# A minibinder for a chemoreceptor zinc-binding domain

The starting design is a 92-residue helical minibinder that lays its third helix, supported by its second, against a chemoreceptor zinc-binding domain-containing protein from Betaproteobacteria. All structures and binding effects here come from computation, not experiment.

Target: MAFGLLARFFGVGASPKKEMVSHIAKIVNTVDIDMAIASHENWKYRLQAFLDGRSTEKFVAEEICFDDRCDLGKWIHGAGKAKLGNFPGFTALQGHHKMFHYAASNVVALAQAGKTEEANKMLDVQFTQQSAEVVRDLRMLKALAEEAADE

Starting design: MSSRYVEALQRALRELEEIVASGGSLSRAARQEIDYLRREAERAARSPPDPQHRIFYVFAAHELEQIADDTDDPRLRELARGMAEQLRRDLR

Structure prediction before any mutation:
């Protein structure tokens, strides 16, 4: 049950000590994982509404591109990187989250340039793929934190 | 944004990779960021100008500042920050 999570986060063949897993869980608990999941899942609805002309939000594509301004991004580039930055599972989260913001920015940029078909494809393909990866990575972190708390 | 500019960025990214490979001080995440930037610069060099080119340059400048902020290697910091400033100037 826990072996897949350990391999995904620590790397194939890793056998971390119980104390290390508990320490990592404490670091993971410095960010609200449930809120991060909900916030990043909500982006698809916000972008879809924007493409459908149902949104009053004023999106600036260049601002969306910045992966270090949301609460998750601040954690990734702060406490997360400082403590977890060498683990494969953290590196994967960082990369997926960065590409999430990049894809979201391109959806907006394409739409604002009148390239509606390309914007819809970016949302449905590239953005959706990165969003699923971010949510999967966050669920892995949540599971690690829950496992340590189950003592 | 000219293809010559993209080619200059590709050259600078290769130099960054060489510094990282020789020094070994940069994190795995930052190495992945440099590798990603190189691949996207190659794609951009082969594409006609489009709205995604502007977003790529904004993205690349931001990534380079993150690399500069994260590294303790002054060669990498100076190179990455200089590249980011050049990209921002050209976006203006």
């Amino acid at each position: 049950m826990a072996f897949g999570l350990l391999a995904r986060f620590f790397g194939v063949g890793a056998s971390p000590k119980k104390e290390m897993v508990s320490h990592i869980a404490k670091i993971v608990n410095t960010v609200d994982i449930d809120m991060a999941i909900a916030s990043h899942e909500n982006w698809k609805y916000r972008l879809q509404a924007f493409l459908d002309g149902r949104s009053t939000e004023k999106f600036v594509a260049e601002e969306i591109c910045f992966d270090d301004r949301c609460d998750l991004g601040k954690w990734i580039h702060g406490a997360g990187k400082a403590k977890l930055g060498n683990f494969p599972g953290f590196t994967a989260l960082q990369g997926h989250h960065k590409m999430f913001h990049y894809a979201a920015s391109n959806v907006v940029a394409l739409a604002q340039a009148g390239k509606t078909e390309e914007a819809n494809k970016m949302l449905d393909v590239q953005f959706t793929q990165q969003s699923a990866e971010v949510v999967r990575d966050l669920r892995m972190l949540k599971a690690l934190a829950e496992e340590a708390a189950d003592e | 944004m000219s293809s010559r500019y993209v080619e200059a960025l590709q050259r600078a990214l290769r130099e960054l990779e060489e510094i990282v490979a020789s020094g070994g001080s940069l994190s795995r995440a930052a190495r992945q960021e440099i590798d990603y930037l190189r691949r996207e610069a190659e794609r951009a060099a082969r594409s006609p100008p489009d709205p995604q080119h502007r977003i790529f340059y904004v993205f690349a400048a931001h990534e380079l500042e993150q690399i500069a902020d994260d590294t303790d290697d002054p060669r990498l910091r100076e190179l990455a920050r200089g590249m980011a400033e050049q990209l921002r100037r050209d976006l203006r």

Binder I55, V58 and F59 form a nonpolar center against target E62, C65, F66 and Y102. Toward one end, binder P51 and Q52 meet the target helix carrying N106 and L110. Toward the other, binder H62, Q66 and D70 make polar contacts around target D68, H77 and K81. Each mutant is made from the baseline, the best design so far, which is initially the starting design.

## F59->M

Binder F59 rests against target C65, K98 and Y102. With F59->M in place, the target is predicted to be engaged less well than by the baseline. Methionine keeps only Y102, suggesting that a flexible chain fills this space less well than a flat ring. F59 stays.

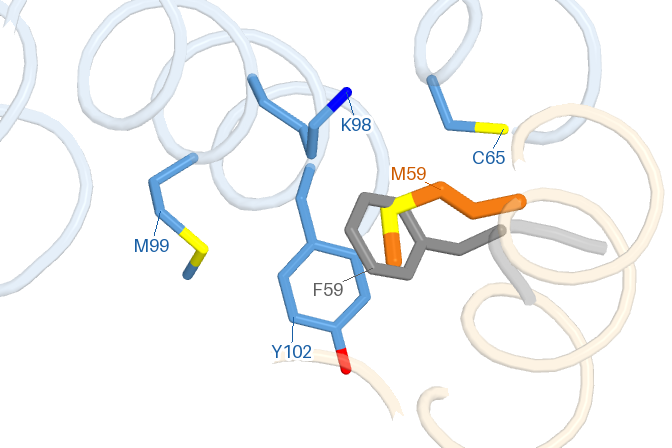
F59->M beside target C65, K98, M99 and Y102, with the old side chain gray, the new one orange and target residues blue. These views use one predicted model apiece and draw its polar contacts as dashes; some don't hold up in repeat predictions, and the text doesn't count them.

## Q32->N, E33->D, V58->N, D70->Y

Binder Q32 grazes target T91, V58 lies against target E62 and F66, and E33 and D70 form salt bridges with target K98 and K81, respectively. Predicted affinity following these substitutions is roughly maintained.

N32 still grazes T91, and D33 keeps the salt bridge. N58 retains valine's neighbors and adds a hydrogen bond to the E62 backbone. Y70 hydrogen-bonds to target H77 and leans on K81, perhaps offsetting the lost charge pair. None is kept.

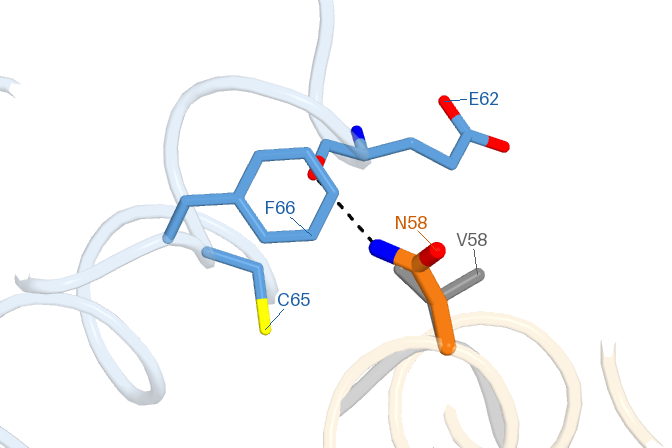
V58->N with target E62, C65 and F66.

## Q32->S, F59->I

Binder Q32 sits at the margin by target T91, while F59 spans target C65, K98 and Y102. The model flags this pair as probably far looser than the baseline. No reliable complex emerges, and the pair is dropped. Losing the central ring is the likelier cause, though the substitutions are not separated.

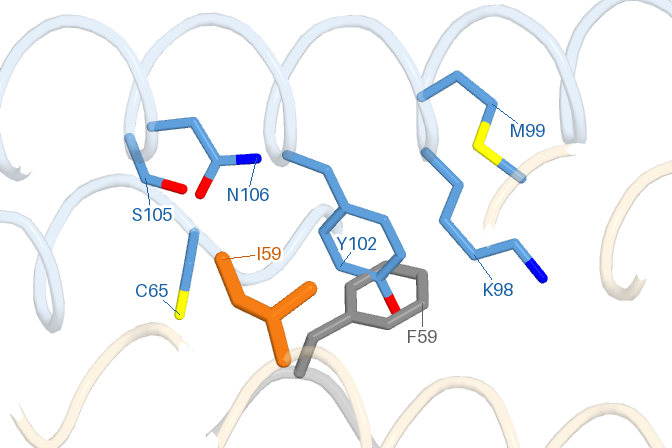
F59->I with target C65, K98, M99, Y102, S105 and N106.

## Y36->E, F59->I

Binder Y36 covers target M99 and Y102, sharing the latter with F59. With both replaced, the binder is expected to bind much less tightly, and its placement is uncertain. Removing both rings from around Y102 while bringing a charge toward M99 plausibly spoils a nonpolar patch. The baseline stands.

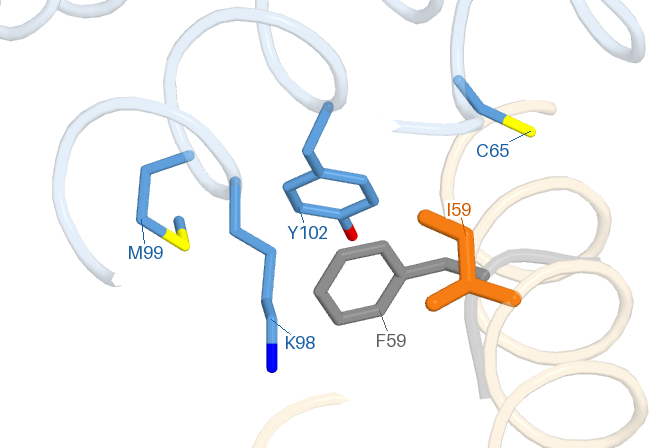
F59->I with target C65, K98, M99 and Y102.

## Q52->W, R54->K, E63->Q, Q66->Y

Binder Q52 contacts target N106 and L110, R54 pairs with target E62, and E63 with target K98. Binder Q66 hydrogen-bonds to target D67, D68, H77 and K98. For this mutant, the computed strength of binding shrinks sharply, and it is set aside.

There is no dependable structure to inspect. Tyrosine is unlikely to reproduce glutamine's hydrogen-bond network, and tryptophan may crowd its site, but no single substitution can be blamed.

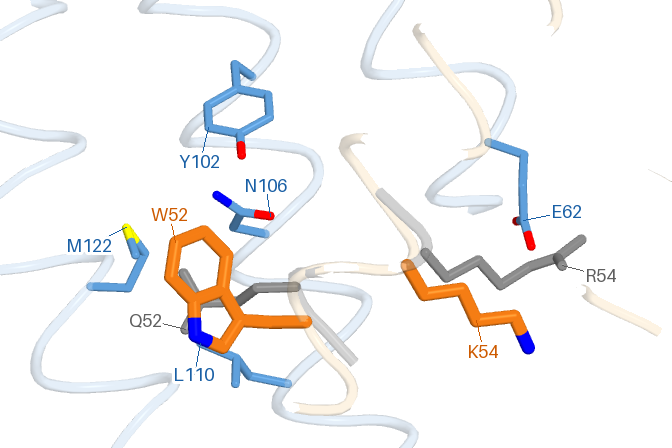
Q52->W and R54->K with target E62, Y102, N106, L110 and M122.

## Q32->Y

Binder Q32 makes only glancing contact with target T91. Q32->Y is predicted to leave the binder better able to bind the target, and it enters the baseline. Y32 has no persistent target partner, and binder F59 loses touch with target K98, so the contacts do not explain the gain.

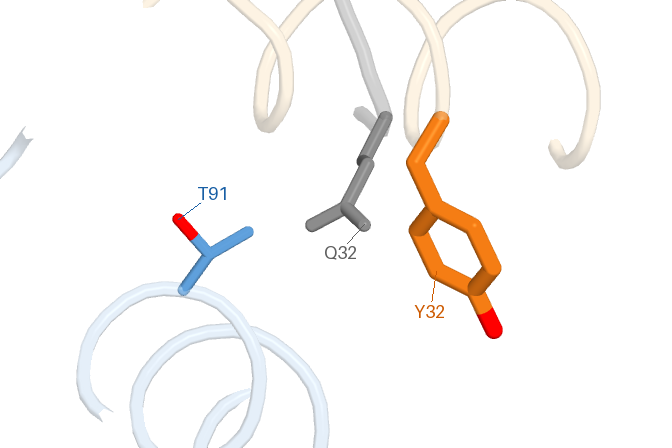
Q32->Y near target T91.

## Q52->L, L76->I

Binder Q52 lies against target N106 and L110, whereas L76, in the fourth helix, is off the interface. With these substitutions in place, the modelled target is engaged better than by the baseline, and both are carried forward.

L52 keeps the same partners, and I76 stays clear of the target. Leucine probably suits the nonpolar L110 better than an amide does, although I76 may contribute through the fold.

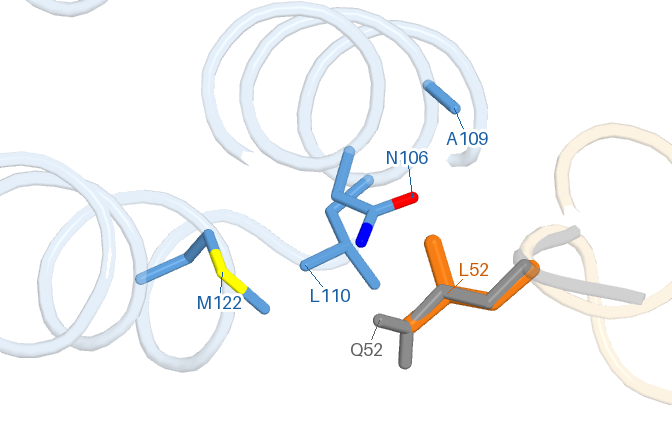
Q52->L with target N106, A109, L110 and M122.

## Y36->F, L52->Q

Binder Y36 contacts target M99 and Y102, and L52 contacts target N106 and L110. Predicted affinity following this pair decreases steeply relative to the baseline.

Q52 meets the same residues as leucine, but F36 loses Y102. Binder Y32 now reaches target T91 and G95, and E33 hydrogen-bonds to target Q94, hinting at a shifted second helix. That shift or the return of a polar group beside L110 could be responsible. Neither substitution is kept.

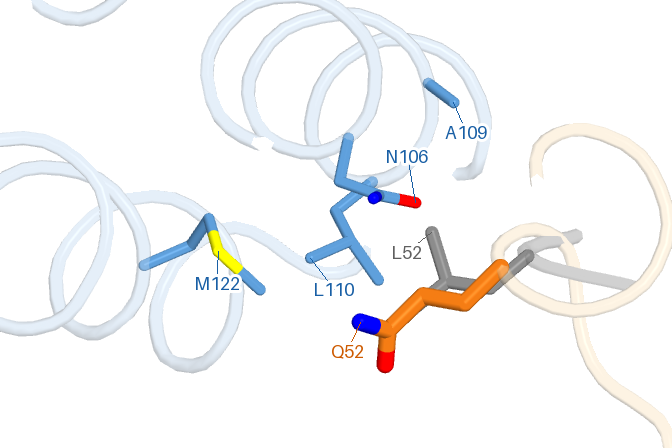
L52->Q with target N106, A109, L110 and M122.

## I55->G, H62->K

Binder I55 nestles among target A61, E62, Y102 and A109. Binder H62 rests on target F66 and hydrogen-bonds to target D68. This mutant is flagged as probably much looser than the baseline, and the model cannot place it reliably.

Glycine would leave a cavity and destabilize the helix, while lysine lacks a ring to lay against F66. Either could matter, and both are discarded.

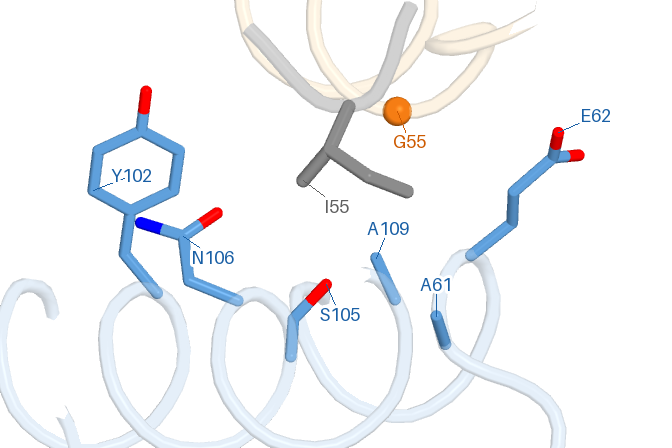
I55->G laid onto the earlier design's pose, with target A61, E62, Y102, S105, N106 and A109.

## E33->T

Binder E33 lies along target K98 and forms a salt bridge with it. With E33->T, the binder is expected to bind about as tightly. T33 only brushes K98, while binder H62 gains a hydrogen bond to target D67 and Q66 loses one to target D68. The salt bridge appears dispensable, perhaps because binder E63 also pairs with K98. The baseline keeps E33.

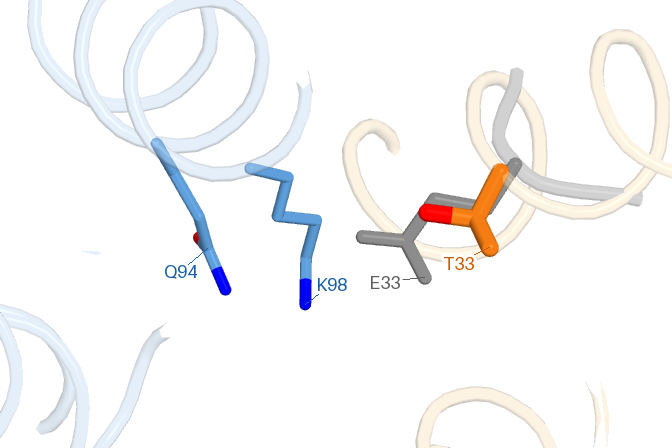
E33->T with target Q94 and K98.

## E33->K, F59->L, E63->I, D70->S

Binder E33 and E63 pair with target K98, and D70 with target K81. In this baseline, F59 touches target K98, M99 and Y102. For this mutant, predicted binding strength shrinks greatly, and no trustworthy arrangement is found.

The substitutions remove the central ring, strip acidic partners from both target lysines and put a like charge near K98. Their individual costs are unknown, and none is retained.

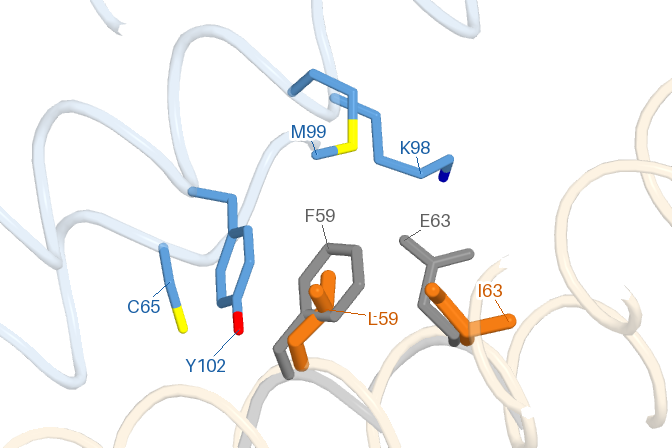
F59->L and E63->I laid onto the earlier design's pose, with target C65, K98, M99 and Y102.

## Y5->A, V6->I, A44->F, E63->N

Binder Y5, V6 and A44 have no lasting target contact, while E63 forms a salt bridge with target K98. This mutant is predicted to be better able to bind the target and becomes the baseline.

N63 holds K98 through a hydrogen bond, F44 brushes target Y102, and A5 and I6 remain off the interface. Binder F59 regains target C65, and H62 adds a hydrogen bond to target D67. The third helix may be seated better, but the credit belongs to the set.

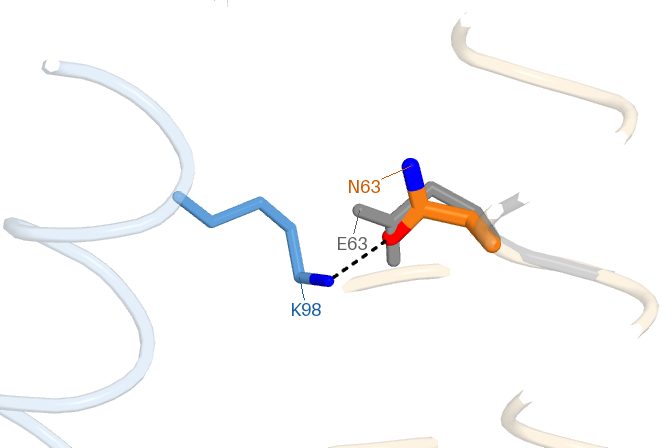
E63->N with target K98.

## S25->G, Y36->F

Binder S25 is in a loop off the interface, and Y36 covers target M99 and Y102. With this pair in place, the target is predicted to be engaged about as well as by the baseline, which stays unchanged.

G25 makes no steady contact, and F36 keeps both partners, suggesting that the ring does the work. Binder F59 picks up M99, while H62 loses its bond to target D67.

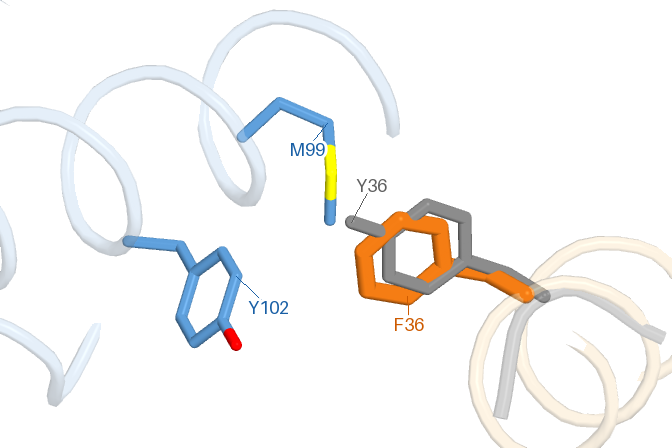
Y36->F with target M99 and Y102.

## R14->E, Y32->Q

Neither binder R14 nor Y32 has a regular target partner. Computed affinity following these substitutions is about maintained, and they are not adopted. E14 stays off the interface, and Q32 again grazes target T91. The earlier advantage of tyrosine may depend on the surrounding sequence, or E14 may mask its loss.

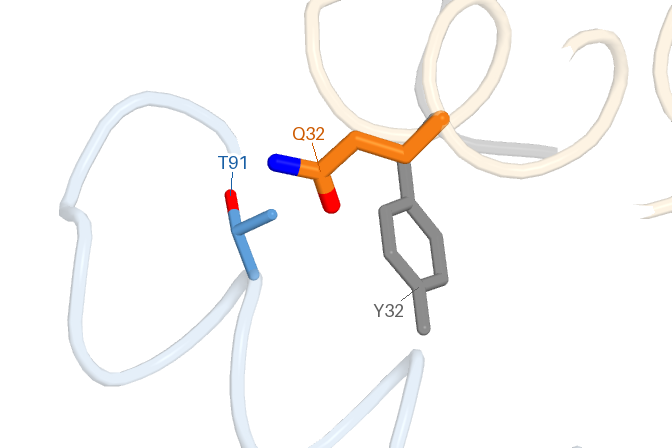
Y32->Q near target T91.

## Y36->F

Binder Y36, against target M99 and Y102, is now changed alone. The model flags Y36->F as probably indistinguishable from the baseline, so Y36 stays.

F36 retains both contacts. Target C65 passes from binder F59 to V58, and binder H62 loses its bond to target D67. The hydroxyl seems unnecessary here, which points to L52->Q in the earlier drop with Y36->F, although that baseline was different.

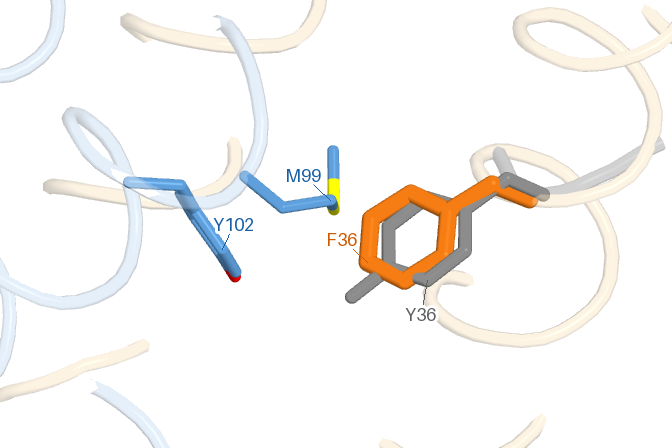
Y36->F alone, with target M99 and Y102.

## What the target wants

The best design overall carries Y5->A, V6->I, Q32->Y, A44->F, Q52->L, E63->N and L76->I. It is predicted to bind far better than the starting design, with a confidently modelled interface.

Final design: MSSRAIEALQRALRELEEIVASGGSLSRAARYEIDYLRREAERFARSPPDPLHRIFYVFAAHNLEQIADDTDDPRIRELARGMAEQLRRDLR

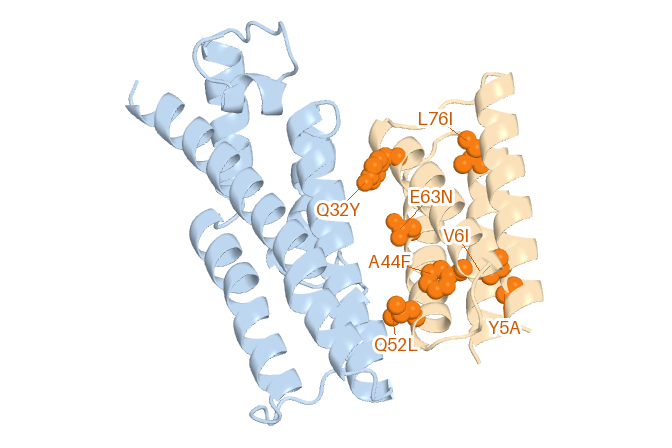
The final complex, with the target pale blue, the binder pale orange and side chains that differ from the start as orange spheres.

The predictions favor a nonpolar center around target Y102, with phenylalanine at binder position 59, isoleucine at 55 and either tyrosine or phenylalanine at 36. They prefer leucine to glutamine at 52, beside target L110. Every mutant replacing F59 is predicted to bind worse, though only methionine is tested alone.

Around this center, they favor keeping binder H62 and Q66 as hydrogen-bond partners for the target's acidic D67 and D68, and R54 opposite target E62, though this evidence comes from combined substitutions. Target K98 accepts a neutral polar partner at binder position 33 or 63, and positions 58 and 70 show some latitude. The changes to avoid are an aliphatic residue at 59 and combinations that hollow out position 55, put a charge at 36, crowd 52 and 66, or set a positive charge against target K98.